# Shaping a minibinder against ESCRT-II Vps25

The target is the Vps25 subunit of the ESCRT-II complex from Kipferlia bialata. Its site is a largely helical surface, with neighbouring loops, where hydrophobic side chains lie among several arginines.

Target sequence: MSPSSASPPLTPSLQRVAEMRQRQTHLWGELVLRWCRHHNVKLLTVSEAASSDLFTNKDINRSLPRDAIVHVLDSLELTGHAEWEGDNKERCTVMWRSVSAWGDKVMQWANRTGYMGSIVTVSMIVDDEDDAKSELYGLESEILSKVLLHLFKQGRCDLVGYAPGQRVTGDTGVKFLTA

Starting binder, 74 residues: MKRKDDDDDDDEDLTDEKDSEEFDEFVKMIEVALKKVTDGDDYDYDHLSSESLQKLITIFLKFIKFQGYLDFIQ

The predicted pose of the binder on its target:
């Protein structure tokens, strides 16, 4: 009896290592979301992130390589916290706040600014310089599009100049509906 | 018995019981720190200070055992 890869210690040990690595990937994902939230980074570019203080510390000569960064972002995409742009695994939209939570922020903005029941453009939502320090300022169109469609499905807004399959643009009209 | 082909006891091999215990302690420390900041509402974890965030990042990077982690994700 000379078992090799099939011995009981190897099988439980390999399963334990895989669990530890999956846990490590998850924890990295949690860290990424907090870093992006802290720096208000909604679009992560992998080549820039690799040299950033998120994944590199020169004082201790440690960095997370690109393949590991991509693996972490893939994991975030599976849980709905990230979405890759295109096919090259370079640009990744980060969603540290759920679509529903973003929707609430948009409705709060509409209430605070007095635009409830009026038609505003998407540009007014993300470029309103008079709304001091709005988290909506500069919100990426891909995230805002998902948020507005979510509100539309809930009956909380109407979209003007929009048809299914079209992109939401800065000129798209939004009418926020009162209860 | 070719157990040595499947059992790499070098310091970079995370099948070592010591490495597993260190990893468990690391995970507990990180989960406590993260939950303390994120308990309750997603809207409230903005209060994580820049210094706390950088300390967490440094801990994550110090604990990276590239050989073992890179082997896993490949």
């Amino acid at each position: 009896m000379s078992p090799s890869s099939a011995s009981p210690p190897l099988t439980p040990s390999l399963q334990r290592v895989a669990e530890m690595r999956q846990r490590q990937t998850h924890l990295w994902g949690e860290l990424v979301l907090r870093w992006c939230r802290h720096h208000n980074v909604k679009l992560l570019t992998v080549s820039e992130a690799a040299s950033s203080d998120l994944f590199t510390n020169k004082d201790i000569n440690r960095s997370l390589p690109r393949d590991a960064i991509v693996h972490v972002l893939d994991s975030l995409e599976l849980t709905g916290h990230a979405e890759w742009e295109g096919d090259n695994k370079e640009r990744c939209t980060v969603m540290w706040r759920s679509v529903s939570a973003w929707g609430d922020k948009v409705m709060q903005w509409a209430n605070r600014t007095g635009y409830m029941g009026s038609i505003v453009t998407v540009s007014m939502i993300v470029d309103d310089e008079d709304d001091a320090k709005s988290e909506l300022y500069g919100l990426e169109s891909e995230i805002l599009s998902k948020v507005l469609l979510h509100l539309f499905k809930q009956g909380r807004c109407d979209l003007v100049g929009y048809a299914p399959g079209q992109r939401v643009t800065g000129d798209t009209g939004v009418k926020f509906l009162t209860a | 018995m070719k157990r040595k082909d499947d059992d790499d006891d070098d310091d970079e091999d995370l099948t070592d019981e010591k490495d597993s215990e260190e990893f468990d302690e690391f995970v507990k420390m990180i989960e406590v720190a993260l939950k303390k900041v994120t308990d309750g509402d997603d809207y409230d974890y903005d209060h994580l200070s820049s210094e706390s965030l950088q300390k967490l990042i440094t801990i994550f990077l110090k604990f990276i055992k590239f050989q073992g982690y890179l082997d896993f994700i490949q």

Structures and outcomes here all come from computation, and none is measured. Each step is compared with the baseline, the best design so far.

## Glutamate in place of Asp46

Binder loop residue Asp46 forms a salt bridge with target Arg37 but lies near target Glu135. What does a longer acid do?

Prediction: The substitution is beneficial and enters the baseline. Glu46 only grazes Arg37, but no longer sits close to Glu135, so relief of repulsion may outweigh the lost bridge.

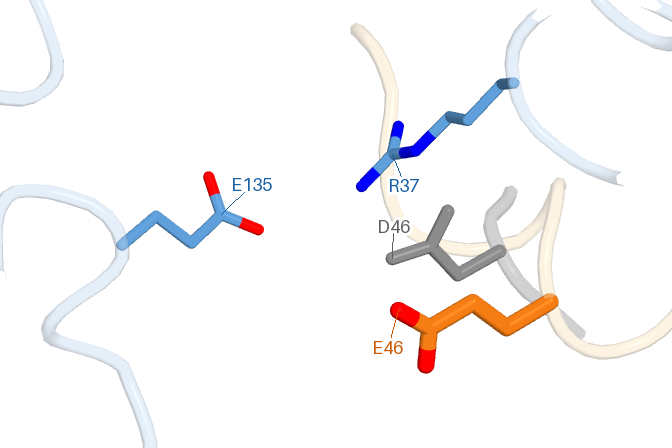
Glutamate in place of Asp46 (old side chain gray, new orange), with target Arg37 and Glu135 in blue. Each close-up shows one of several predicted models, with close polar atoms joined by dashes; the text counts only contacts that most of the models share.

## Asparagine in place of Leu53

Leu53, in binder helix 3, rests against target Arg34, Trp35 and His38. Can a similarly sized amide serve?

Prediction: Strongly deleterious, with no reliable bound pose. This patch probably needs a hydrophobic partner.

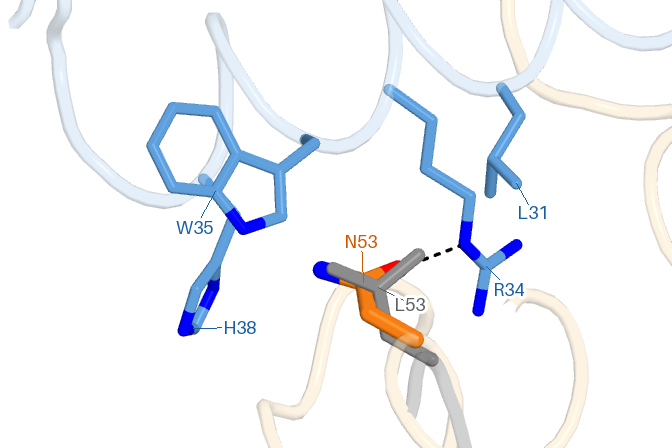
Asparagine in place of Leu53, with target Leu31, Arg34, Trp35 and His38.

## Proline in place of His47

Binder loop residue His47 makes no steady target contact. Does stiffening the loop matter?

Prediction: The change is predicted to be deleterious. Pro47 makes no steady contact either, and scattered shifts elsewhere offer no clear explanation.

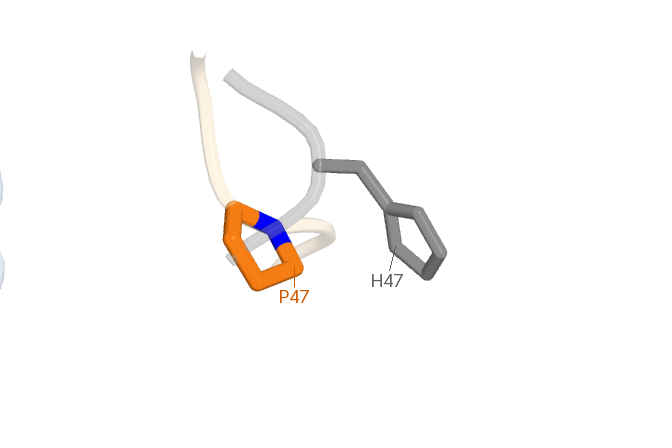
Proline in place of His47, with no target residue nearby.

## Glycine in place of Leu34

Leu34, in binder helix 2, meets target Arg34 through packing and a backbone hydrogen bond. What if its side chain goes?

Prediction: The effect is neutral, and the baseline keeps leucine. Gly34 hardly reaches the arginine, suggesting that this contact is dispensable.

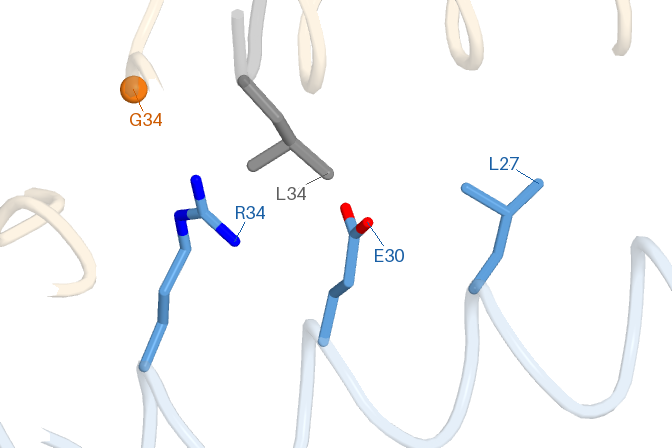
Glycine in place of Leu34, with target Leu27, Glu30 and Arg34.

## Leucine in place of Phe23

Phe23, in binder helix 2, lies against target Met20 and Gln24. How does a smaller hydrophobic residue compare?

Prediction: Leucine is deleterious. It retains Met20 but loses Gln24, perhaps covering less surface than the ring.

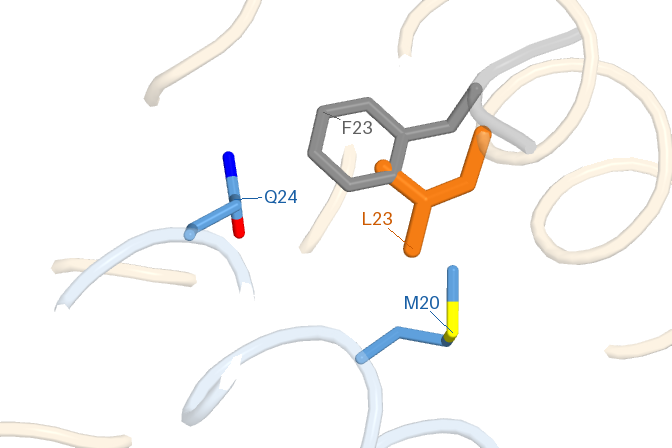
Leucine in place of Phe23, with target Met20 and Gln24.

## Methionine in place of Phe23

Could a flexible chain take over binder Phe23's contacts with target Met20 and Gln24?

Prediction: This too is deleterious, although methionine reaches both. Together, the two steps suggest that the ring's shape or rigidity matters.

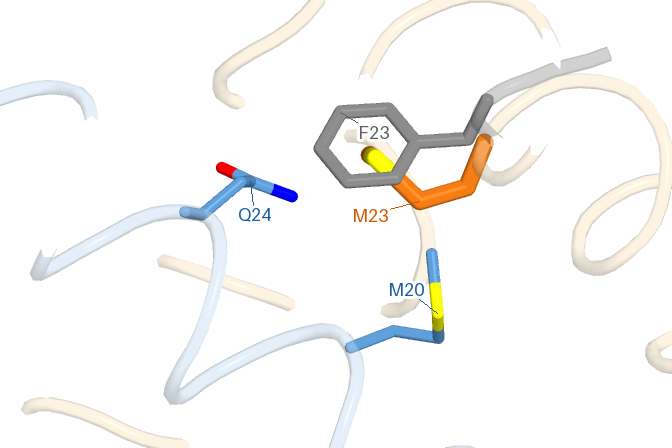
Methionine in place of Phe23, with target Met20 and Gln24.

## Isoleucine in place of Tyr43

Binder loop residue Tyr43 has no lasting hold on the target. What follows from replacing its ring?

Prediction: A deleterious result. Ile43 also lacks steady contacts, so the interface does not explain it.

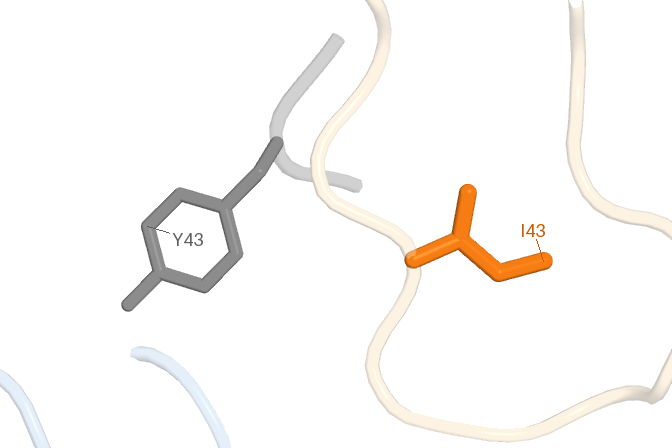
Isoleucine in place of Tyr43, the old binder overlaid on the new pose, with no target residue nearby.

## Asparagine in place of Asp42

Asp42, in the same binder loop, has no consistent target partner. Does removing its charge matter?

Prediction: The substitution is neutral and is not kept. Asn42 touches target Ser100 and hydrogen-bonds to the backbone of target Ala101, apparently without net gain.

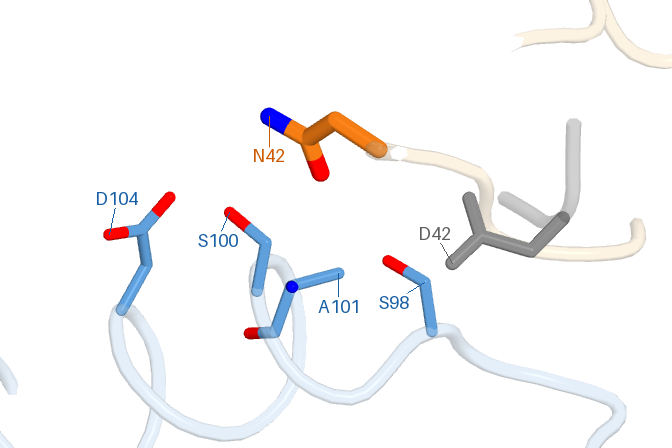
Asparagine in place of Asp42, the old binder overlaid on the new pose, with target Ser98, Ser100, Ala101 and Asp104.

## Proline in place of Asp24

Asp24, in binder helix 2, forms salt bridges with target Arg16 and Arg23. How does an uncharged ring fare?

Prediction: Proline is predicted to be beneficial and joins the baseline. It gives up both bridges and settles against target Met20. Nonpolar packing may be worth more here than charge pairs, which compete with water.

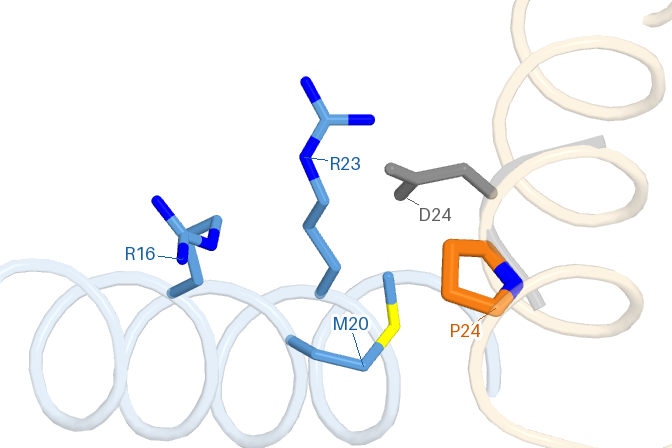
Proline in place of Asp24, with target Arg16, Met20 and Arg23.

## Tyrosine in place of Asp41

Binder loop residue Asp41 just brushes target Ser98. What does an aromatic side chain bring?

Prediction: The outcome is strongly deleterious. Tyr41 finds no steady partner, and losing so faint a contact hardly explains the drop.

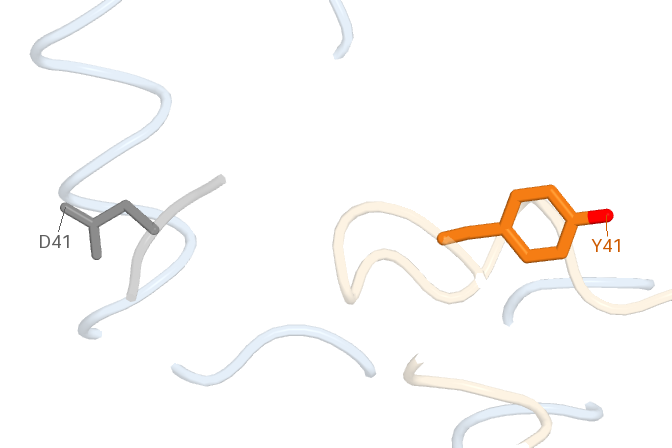
Tyrosine in place of Asp41, the old binder overlaid on the new pose, with no target residue nearby.

## Alanine in place of Glu31

Glu31, in binder helix 2, makes a salt bridge with target Arg23 and leans on target Leu27. Is a methyl group enough?

Prediction: Shortening it is deleterious. Ala31 loses both contacts, so glutamate probably contributes through charge and length.

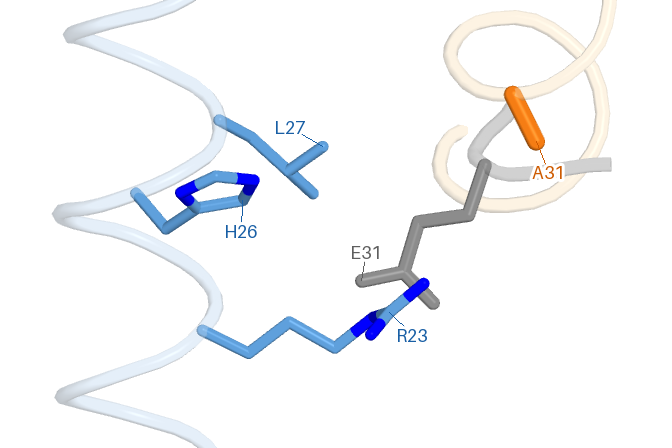
Alanine in place of Glu31, with target Arg23, His26 and Leu27.

## Alanine in place of Leu61

Leu61, in binder helix 3, nestles among target Trp28, Phe55, Thr56, Asn57, Ser63 and Leu64, with a backbone hydrogen bond to target Arg62. What happens when it shrinks?

Prediction: Alanine is severely deleterious, leaving no dependable pose. Leucine likely anchors the binder by filling this pocket.

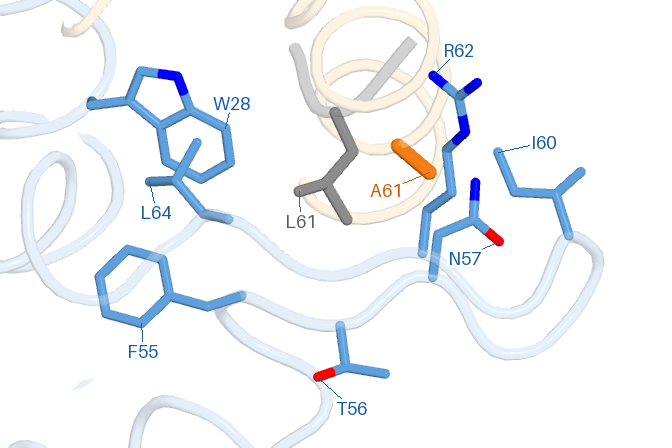
Alanine in place of Leu61, with target residues including Trp28, Phe55, Asn57 and Leu64.

## Aspartate in place of Ser50

Ser50, in binder helix 3, touches target His38. How does an acid suit this spot?

Prediction: It is deleterious, despite a new hydrogen bond to His38. Binder Tyr45 loses its packing on target Leu33 and Trp96, which may offset that gain.

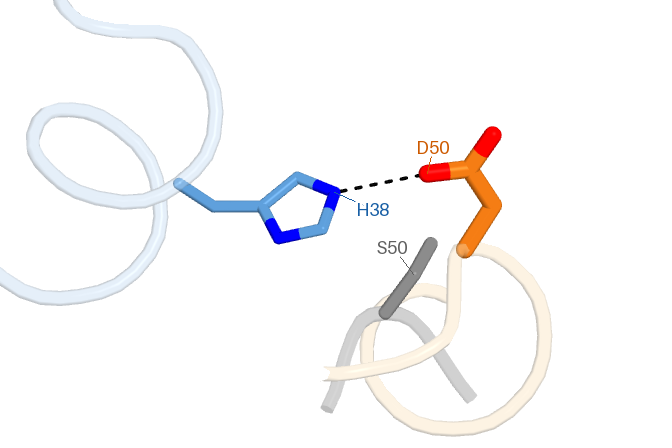
Aspartate in place of Ser50, with target His38.

## Valine in place of Ile64

Ile64, in binder helix 3, contacts target Leu64. Does one carbon matter?

Prediction: The substitution is predicted to be strongly deleterious. Valine still meets the leucine, but binder Pro24, Tyr45 and Ser50 lose contacts, so the shorter chain may alter how the whole binder sits.

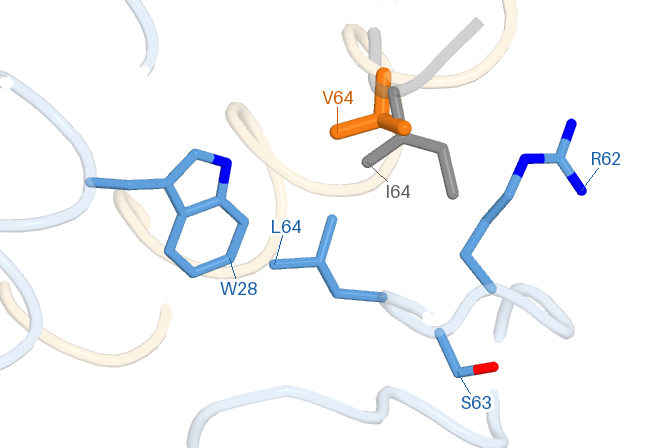
Valine in place of Ile64, with target Trp28, Arg62, Ser63 and Leu64.

## Proline in place of Asp41, valine in place of Ile57

Binder Asp41 skims target Ser98, while Ile57, in binder helix 3, presses on target Trp28 and Leu54. What do the substitutions do together?

Prediction: The pair is deleterious. Pro41 has no steady contact, and Val57 keeps Leu54 but trades Trp28 for target Leu31. Either could be responsible.

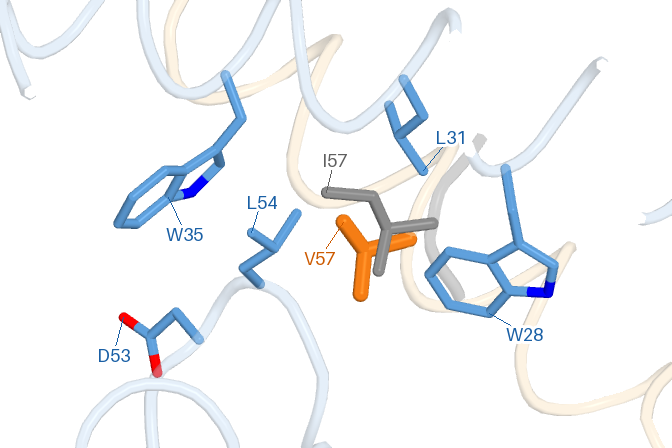
Valine in place of Ile57, with target Trp28, Leu31, Trp35, Asp53 and Leu54.

## Proline in place of His47, isoleucine in place of Leu56

Binder His47 now touches target His38, and Leu56, in binder helix 3, sits against target Leu31. How does this combination fare?

Prediction: It is beneficial, and both substitutions enter the baseline. Pro47 leaves His38, Ile56 keeps Leu31, and binder Ile64 gains packing on target Arg62. Proline alone was deleterious on an earlier baseline, but isoleucine is never tried alone, so neither can claim the credit.

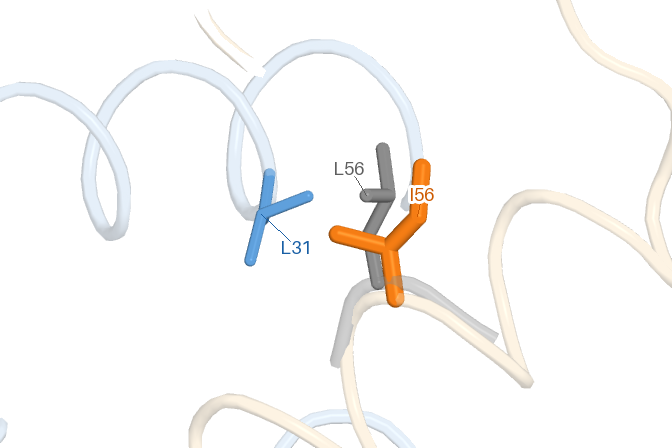
Isoleucine in place of Leu56, with target Leu31.

## Aspartate in place of Lys28, lysine in place of Phe72

Lys28, in binder helix 2, scarcely meets target Arg23, while Phe72, in binder helix 4, lies along target Arg21. What comes of changing both?

Prediction: Together they are strongly deleterious. Asp28 forms a salt bridge with Arg23, but Lys72 loses Arg21. Replacing a ring with a positive charge near arginine is a plausible cause, though this step cannot isolate it.

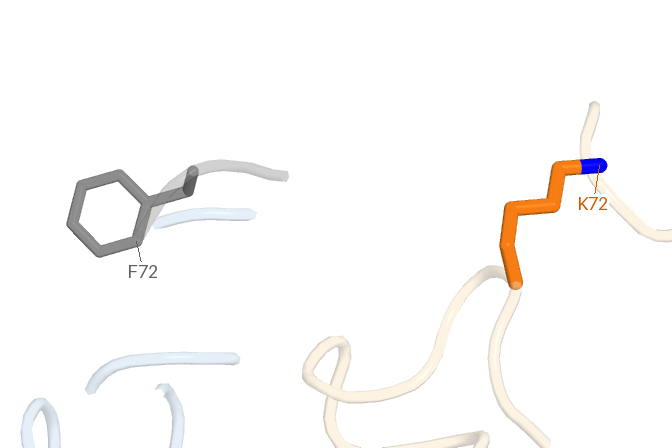
Lysine in place of Phe72, the old binder overlaid on the new pose, with no target residue nearby.

## Lysine in place of Leu61

Binder Leu61 occupies the pocket lined by target Trp28, Phe55 and Leu64. Can a long, charged chain stand in?

Prediction: Lysine is severely deleterious, and the pose shifts. It contacts only target Asn57, through packing and a backbone hydrogen bond. Like alanine, it apparently fails to supply the hydrophobic bulk this pocket needs.

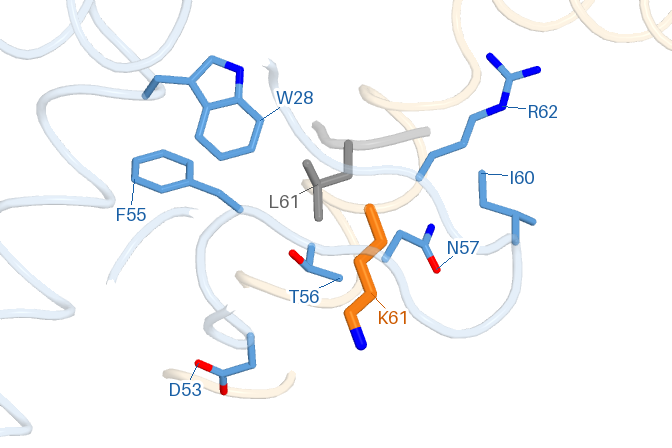
Lysine in place of Leu61, with target residues including Trp28, Phe55, Asn57 and Arg62.

## The resulting design

The best design carries Pro24, Glu46, Pro47 and Ile56. It is predicted to be far better than the start, with a confidently modelled interface.

Final sequence: MKRKDDDDDDDEDLTDEKDSEEFPEFVKMIEVALKKVTDGDDYDYEPLSSESLQKIITIFLKFIKFQGYLDFIQ

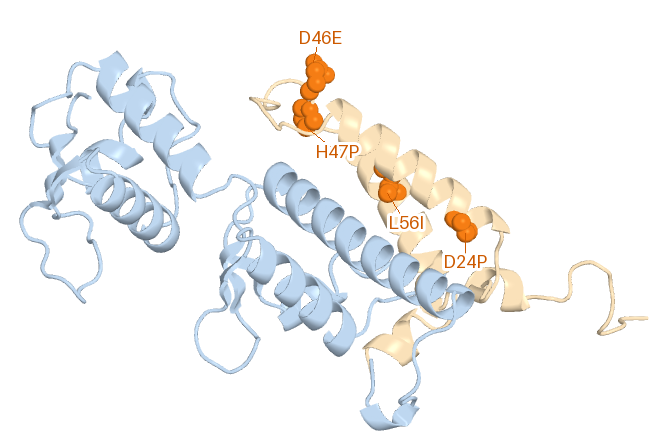
The final complex, target pale blue and binder pale orange, with substituted side chains as orange spheres.

## What this target wants

The predictions favor a hydrophobic face on binder helix 3: Leu61 in the pocket beside target Trp28 and Phe55, Leu53 against target Trp35, and Ile64 against target Leu64. Binder Ile56, Ile57 and Phe60 complete that face around target Leu31.

On binder helix 2, they favor an aromatic ring at 23, proline at 24 against target Met20, and glutamate at 31 paired with target Arg23. Binder Phe72 on target Arg21 also seems worth keeping, on less direct evidence.

They disfavor shrinking the hydrophobic anchors or making them polar, and placing an acid close to target Glu135 appears unhelpful. An extra hydrogen bond or salt bridge does not ensure better predicted binding, and even loop residues with little target contact, such as binder Asp41 and Tyr43, cannot be assumed free to change.